Engineer: The target is an FAD/FMN-containing dehydrogenase from Chromatiaceae, possibly just one domain: MPSSFTLLPLMLPALAGTAELQVGDTAPALSLNDQHDTARTTLSVSRFLLFSADKDGSNLADAVLEGQTGETMEQAGIAYVADISAMPAMVTKMFAMPKLRKRPYPVLLGRAAEDTMNLPRQAGQVTVIELNGESVASIAFMSDVSALRARLGLTA

The starting 64-residue minibinder is: MIKAIYYYEDYTRIDFEEDGKNYILEFPSDYDPDSNQTIYLYDEEEDTWYEFIGDTPPEPIENQ

Here is the predicted structure of the unmutated complex.
Amino acid sequence: MPSSFTLLPLMLPALAGTAELQVGDTAPALSLNDQHDTARTTLSVSRFLLFSADKDGSNLADAVLEGQTGETMEQAGIAYVADISAMPAMVTKMFAMPKLRKRPYPVLLGRAAEDTMNLPRQAGQVTVIELNGESVASIAFMSDVSALRARLGLTA
Amino acid sequence: MIKAIYYYEDYTRIDFEEDGKNYILEFPSDYDPDSNQTIYLYDEEEDTWYEFIGDTPPEPIENQ
């Protein structure tokens, strides 16, 4: 009688290191300075947290948020986080900060890699974290400006 | 820490050190922050040139 008592190895996903944000997790609680060195938190965000981590994602987020102010962003329940930690501080100071300060809405800045390391990202896309009270309701990666504006309720 | 600044006709070069790493920064002499002019950054440790437009993250230059 061939009794193969094979213990199938439990193939757990080999996810290294840091716990990445997942649907159902507690809403991310980031405390970051904005481009005007004002301390901001994501704790009060009611609907969406937007995140960019590269050039194309940043350009998409800029296009999506065109026309917004800090007040209209707050009324829409939206906050925006940008990971700029790949820049040396001198480059950030000389070039990035002057341009960011021209945005009429807060841009929460990840200046160190650990500031945003738990936020999911996909090359060339904006991460869209939908919140339901204190929990993450969905995570999407989007690159269509019109579709993202519509999802955020920012139709013009 | 700035180590040297070179003023050329068409561009400015700054050599600097940060966190024990040496960098070269190059940007147009007539740089306008409202423009889409390209800025270049060399990371000596990685031996890699990057390009960017002000507030966007740097991208490596594939074609030297």
């Amino acid at each position: 009688m061939p009794s193969s008592f094979t213990l199938l190895p439990l193939m757990l996903p080999a996810l290294a290191g840091t716990a990445e944000l997942q649907v159902g997790d507690t809403a991310p609680a980031l405390s970051l300075n904005d481009q005007h060195d004002t301390a901001r938190t994501t704790l009060s965000v009611s609907r969406f947290l937007l995140f960019s981590a590269d050039k194309d994602g940043s350009n998409l987020a800029d296009a999506v948020l065109e026309g917004q102010t800090g007040e209209t962003m707050e009324q829409a329940g939206i906050a925006y986080v940008a990971d700029i930690s790949a820049m040396p501080a001198m480059v950030t100071k000389m070039f990035a900060m002057p341009k960011l300060r021209k945005r009429p809405y807060p841009v929460l800045l990840g200046r160190a890699a650990e500031d945003t390391m738990n936020l999911p990202r996909q090359a060339g896309q904006v991460t869209v974290i939908e919140l339901n009270g204190e929990s993450v309701a969905s995570i999407a990666f989007m690159s269509d400006v019109s579709a993202l504006r519509a999802r955020l309720g920012l139709t013009a | 820490m700035i180590k040297a600044i070179y003023y050329y006709e068409d561009y400015t070069r700054i050599d600097f050190e940060e966190d024990g790493k040496n960098y070269i920064l190059e940007f147009p002499s007539d740089y306008d922050p409202d423009s889409n002019q390209t800025i270049y950054l060399y990371d000596e440790e990685e031996d890699t040139w990057y390009e960017f437009i002000g507030d966007t993250p740097p991208e490596p230059i594939e074609n030297q």

What is the site like?

Analyst: The binder's strands cover a hydrophobic patch, target P88, M90, V91, M94 and F95. Its loops reach charged target residues, including D54, K55, K99, K102 and R103. All structures and outcomes here are computed, with no experiment behind them.

Engineer: Substitutions are always in the binder, and their contact partners in the target. Take F to Y at position 16, L to H at 25 and I to M at 53. F16 contacts P88 and M90, L25 contacts M94 and F95, and I53 grazes K99. Where does this mutant land against the start, our reference?

Analyst: Far below it, with no reliable pose predicted. Adding polar groups against the hydrophobic patch is a plausible cause.

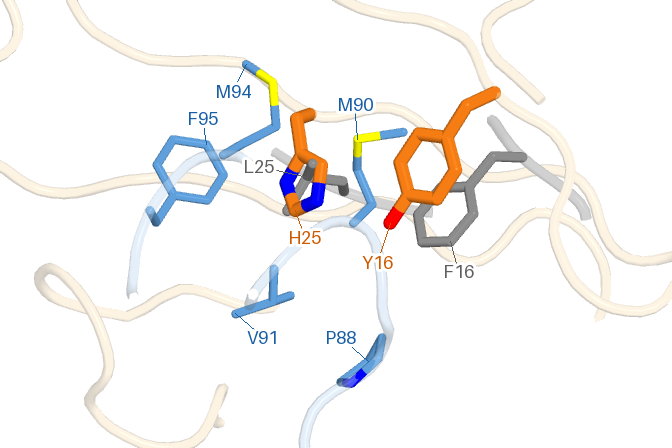
L25H and F16Y near target P88, M90, M94 and F95, with old side chains gray, new ones orange and target residues blue. Dashes in these pictures mark polar contacts in a single prediction; some don't hold up in repeat predictions, and the text doesn't count them.

Engineer: Y to F at position 23, which touches P88, and S to R at 35, whose backbone hydrogen-bonds to K99: help or hindrance?

Analyst: Neither, by prediction. F23 still meets P88, suggesting the hydroxyl is dispensable. R35 makes no lasting contact. The reference stays.

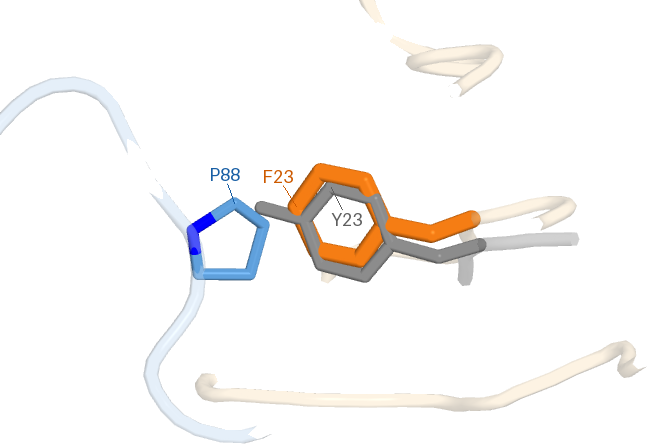
Y23F beside target P88.

Engineer: Try E to K at position 18, L to A at 25 and Y to T at 31. E18 hydrogen-bonds to the A89 and M90 backbone, while L25 and Y31 touch F95. Is binding preserved, improved or reduced?

Analyst: Greatly reduced in the prediction, with no dependable pose. E18 probably caps a target helix, which lysine cannot do, and the smaller residues would cover F95 less.

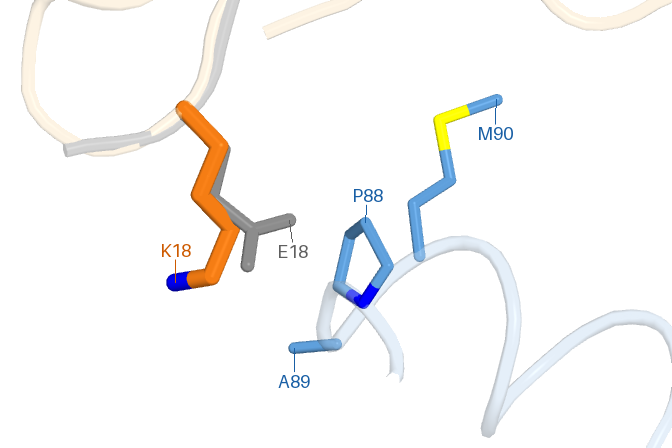
E18K, overlaid on the earlier pose, near target P88, A89 and M90.

Engineer: Would F to L at position 16, on P88 and M90, with P to S at 57, on target D54, strengthen the grip?

Analyst: No, the predicted grip weakens. S57 gains a hydrogen bond to the target's K55 backbone, but L16 loses P88, which may outweigh it.

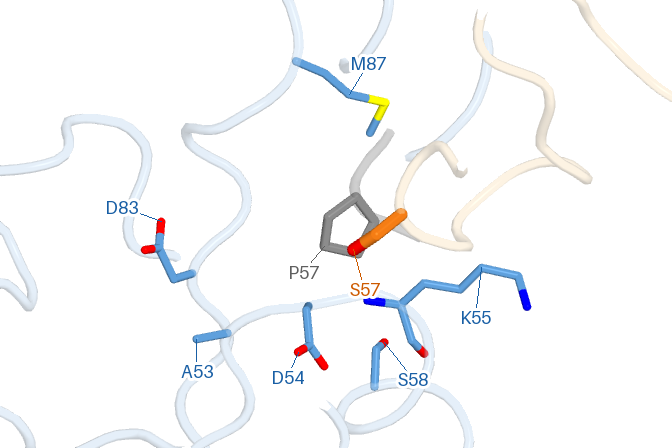
P57S near target D54 and K55.

Engineer: Do P to Y at position 33, which skims K99, and P to N at 57, on target D54, gain or lose affinity?

Analyst: They gain a lot of predicted affinity, making this the reference. Y33 hydrogen-bonds to the M94 backbone and lies against F95, P98, K99 and K102. N57's amide bonds to the backbone of target A53, D83, S85 and A86. Both plausibly contribute.

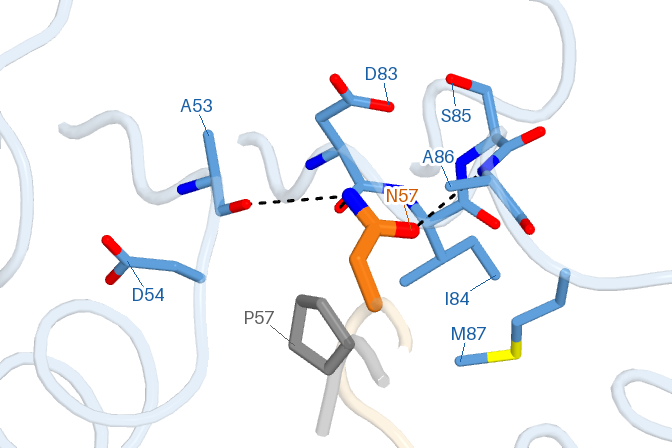
P57N among target A53, D83, S85 and A86.

Engineer: Next, P to I at position 58 and E to Y at 59. P58 rests on A86 and M87; E59 bonds to the target's K55 backbone, near acidic D54. Where does this land?

Analyst: Below the reference, as modelled. I58 keeps only M87, and Y59 touches K55 without the hydrogen bond. Either loss could matter.

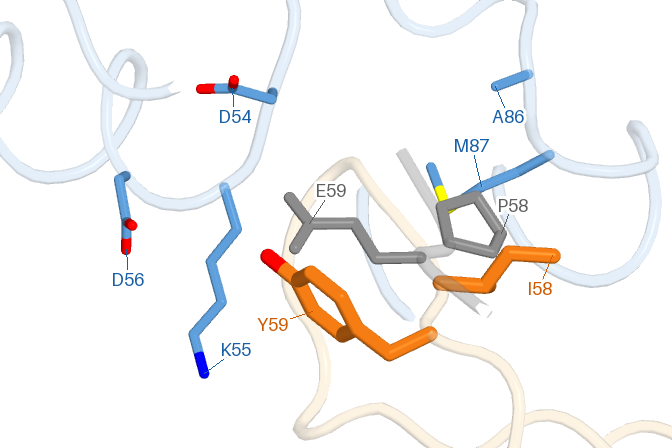
E59Y and P58I near target K55, A86 and M87.

Engineer: What is your verdict on T to Q at position 56, which touches target K55, with P to V at 58, on A86 and M87?

Analyst: A large predicted hindrance. Q56 adds a hydrogen bond to target N59, but V58 loses A86. Proline's rigidity may help shape this loop.

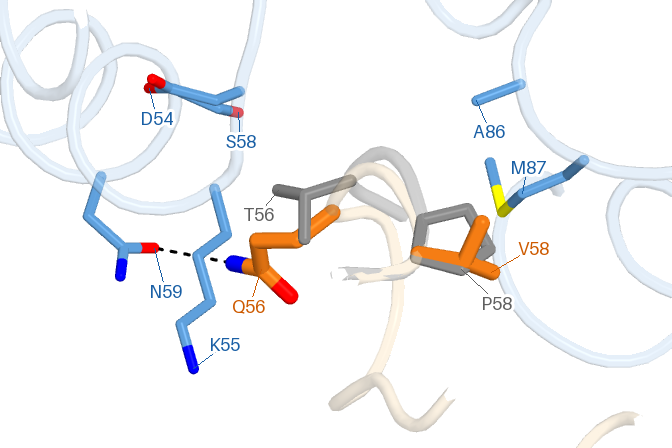
T56Q and P58V near target K55, N59, A86 and M87.

Engineer: Now G to Q at position 54, T to V at 56 and E to V at 59. G54 bonds backbone to backbone with A96; the others contact target K55. Is binding preserved?

Analyst: Predicted binding falls sharply, and the pose shifts. None of the new residues makes firm contact. The loop may need glycine's flexibility to reach A96.

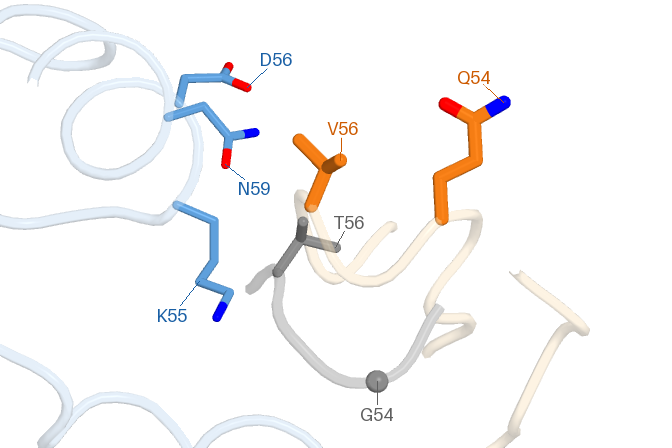
T56V and G54Q near target K55, D56 and N59, with the old binder overlaid on the new pose.

Engineer: Would F to L at position 27, Y to R at 31 and P to L at 58 tighten the hold? Both rings touch F95, F27 also meets M94, and P58 contacts A86 and M87.

Analyst: No, the modelled hold is much weaker and the binder moves. L27 only grazes F95, R31 loses contact and L58 keeps just M87. Losing aromatic cover on F95 likely contributes.

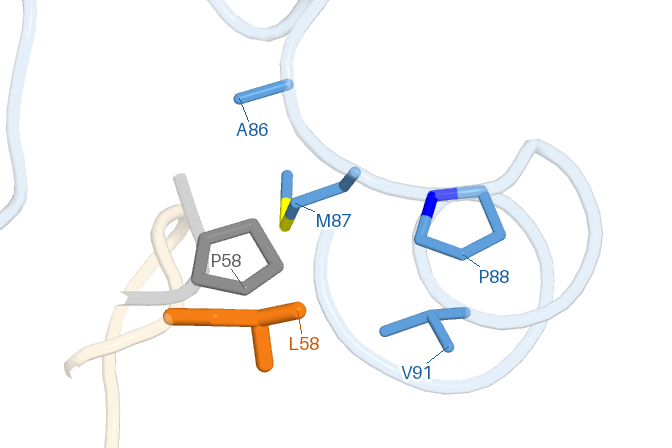
P58L near target A86 and M87.

Engineer: Consider I to N at position 53 and T to S at 56. Both touch target K55, and I53's backbone bonds to K99. Does affinity rise or fall?

Analyst: It is predicted to rise, so this becomes the reference. The new residues keep the same partners, and the contacts don't explain the gain.

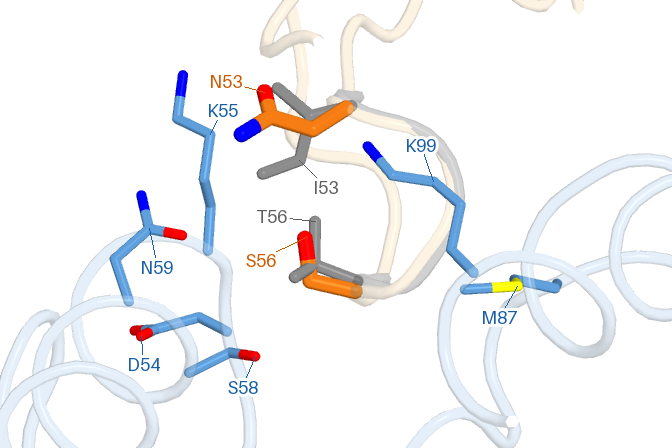
T56S and I53N near target K55 and K99.

Engineer: Where do L to Y at position 25, on F95, and D to M at 55, salt-bridged to R103, leave us?

Analyst: Far below the reference in the prediction. Y25 adds V91 and M55 adds target S58 and D62, but the salt bridge is gone. That loss, or crowding by tyrosine, could be responsible.

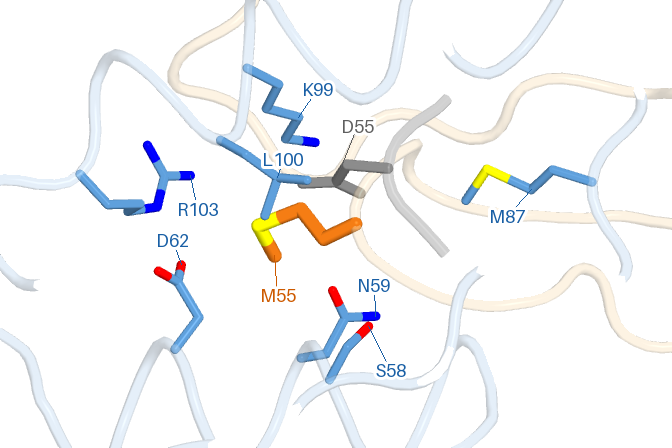
D55M near target S58, D62 and R103.

Engineer: Take G to A at position 54, N to V at 57 and E to R at 59. They currently bond to the target backbone at A96, around S85 and at K55, respectively. Help or hindrance?

Analyst: A major hindrance, computationally. A54 bonds to target K55 instead, V57 only brushes the surface and R59 has no steady partner. Valine cannot reproduce asparagine's hydrogen bonds, a likely cost.

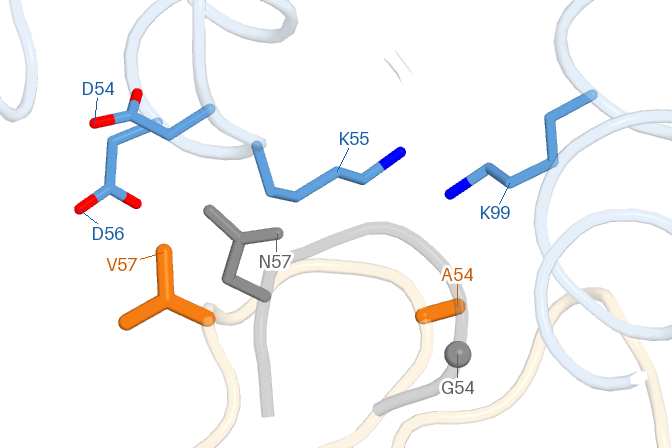
N57V and G54A near target D54, K55 and D56, with the old binder overlaid on the new pose.

Engineer: How does binding fare after Y to D at position 33, which spans M94, F95, P98, K99 and K102, and Q to D at 37, which has no steady contact?

Analyst: Predicted binding is reduced. D33 reaches only K102, and D37 still has no partner. Losing the ring's broad contact is the likelier cause.

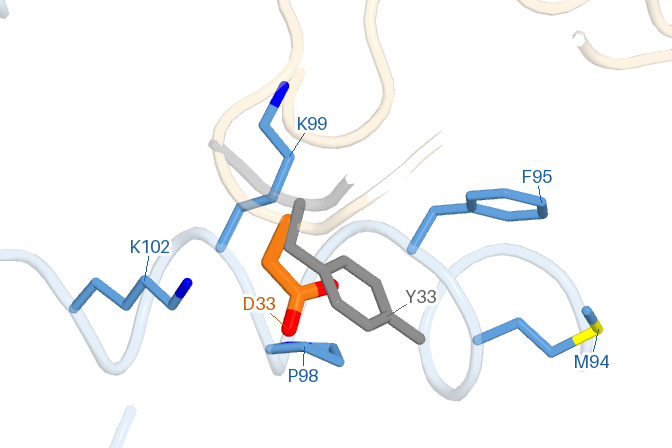
Y33D near target M94, F95, P98, K99 and K102.

Engineer: Would Y to Q at position 23, on P88, and L to R at 25, on F95, strengthen the grip?

Analyst: No, it is expected to weaken drastically, and no credible pose emerges. Polar and charged groups probably suit this hydrophobic patch poorly.

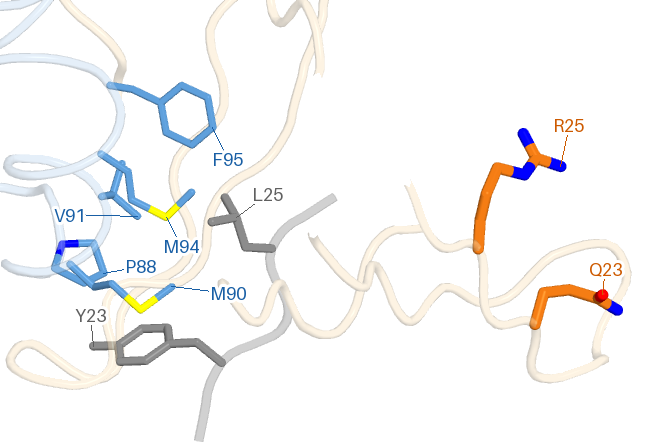
L25R and Y23Q, overlaid on the earlier pose, near target P88 and F95.

Engineer: Do E to K at position 18, bonded to the A89 and M90 backbone, and S to Q at 56, on target K55, gain or lose affinity?

Analyst: They lose much predicted affinity. Q56 bonds to target N59, but K18 hardly reaches A89. The missing helix cap is a suspect, though glutamine at 56 has now featured in two declines as well.

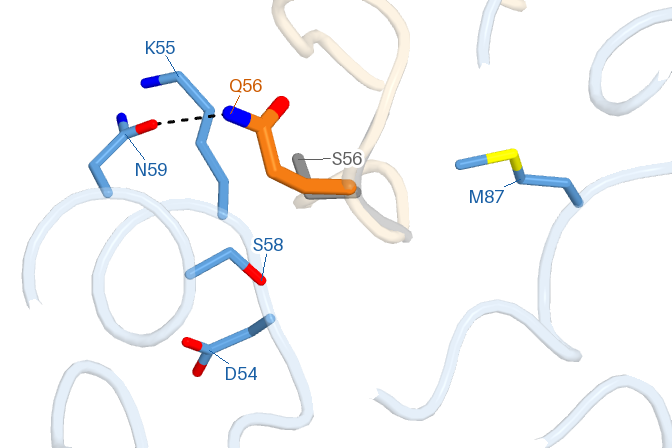
S56Q near target K55, S58 and N59.

Engineer: Try I to V at position 5, D to Y at 43 and E to D at 59. Only E59 has a steady contact, with the target's K55 backbone. Where does this land?

Analyst: Above the reference, by prediction, and it takes over. V5 makes no contact, while D59 touches K55 but sits near acidic target D54 and D56. Y43 adds a hydrogen bond to the A86 backbone, a possible but unisolated cause.

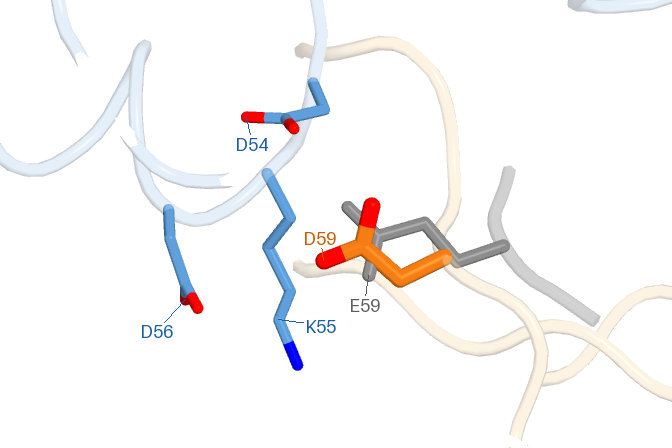
E59D near target D54, K55 and D56.

Engineer: What about D to W at position 34, salt-bridged to K102, with N to W at 57, bonded to the backbone around S85?

Analyst: A large predicted hindrance. W34 touches K102, and W57 touches target K55, S58, D83 and I84, but the salt bridge and hydrogen bonds vanish. Bulk apparently cannot replace them.

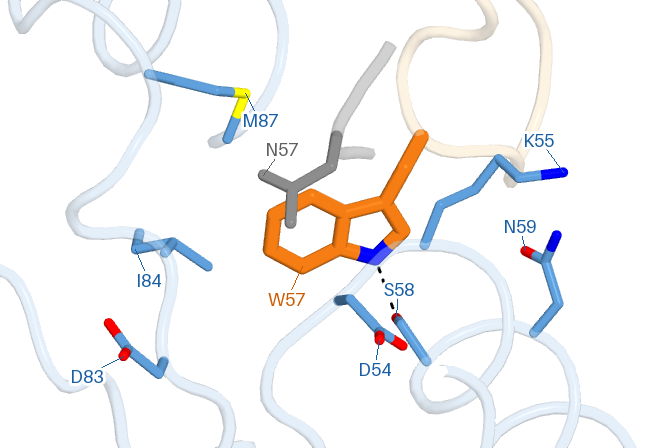
N57W near target K55, S58, D83 and I84, with the old binder overlaid on the new pose.

Engineer: Which design is best overall?

Analyst: The one carrying V5, Y33, Y43, N53, S56, N57 and D59, predicted to bind far better than the start: MIKAVYYYEDYTRIDFEEDGKNYILEFPSDYDYDSNQTIYLYYEEEDTWYEFNGDSNPDPIENQ

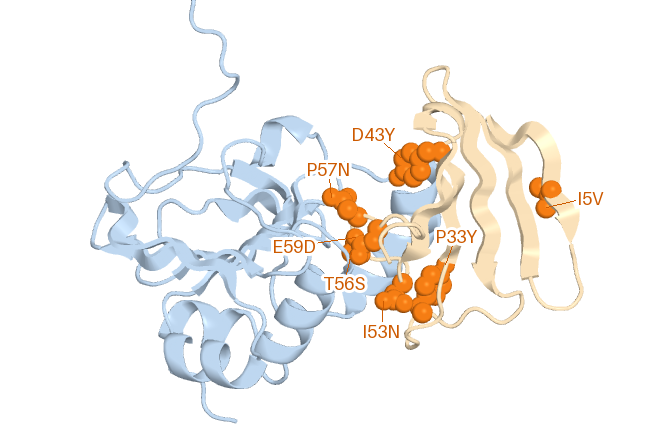
The final complex, with the target pale blue, the binder pale orange and changed side chains as orange spheres.

Engineer: So what does this target want?

Analyst: The predictions favor hydrophobic cover over target P88, M90, V91, M94 and F95, from leucine at binder position 25 and rings at 16, 23, 27, 31 and 33. They favor hydrogen bonds to the target backbone from E18, Y33, Y43, G54 and N57, and acidic side chains at 34 and 55 facing target K102 and R103.

They disfavor polar groups at 25, lysine at 18, larger residues at 54 or 56, replacing P58, and exchanging N57's amide for a hydrophobic side chain. Every substitution came with others, so each preference remains an inference.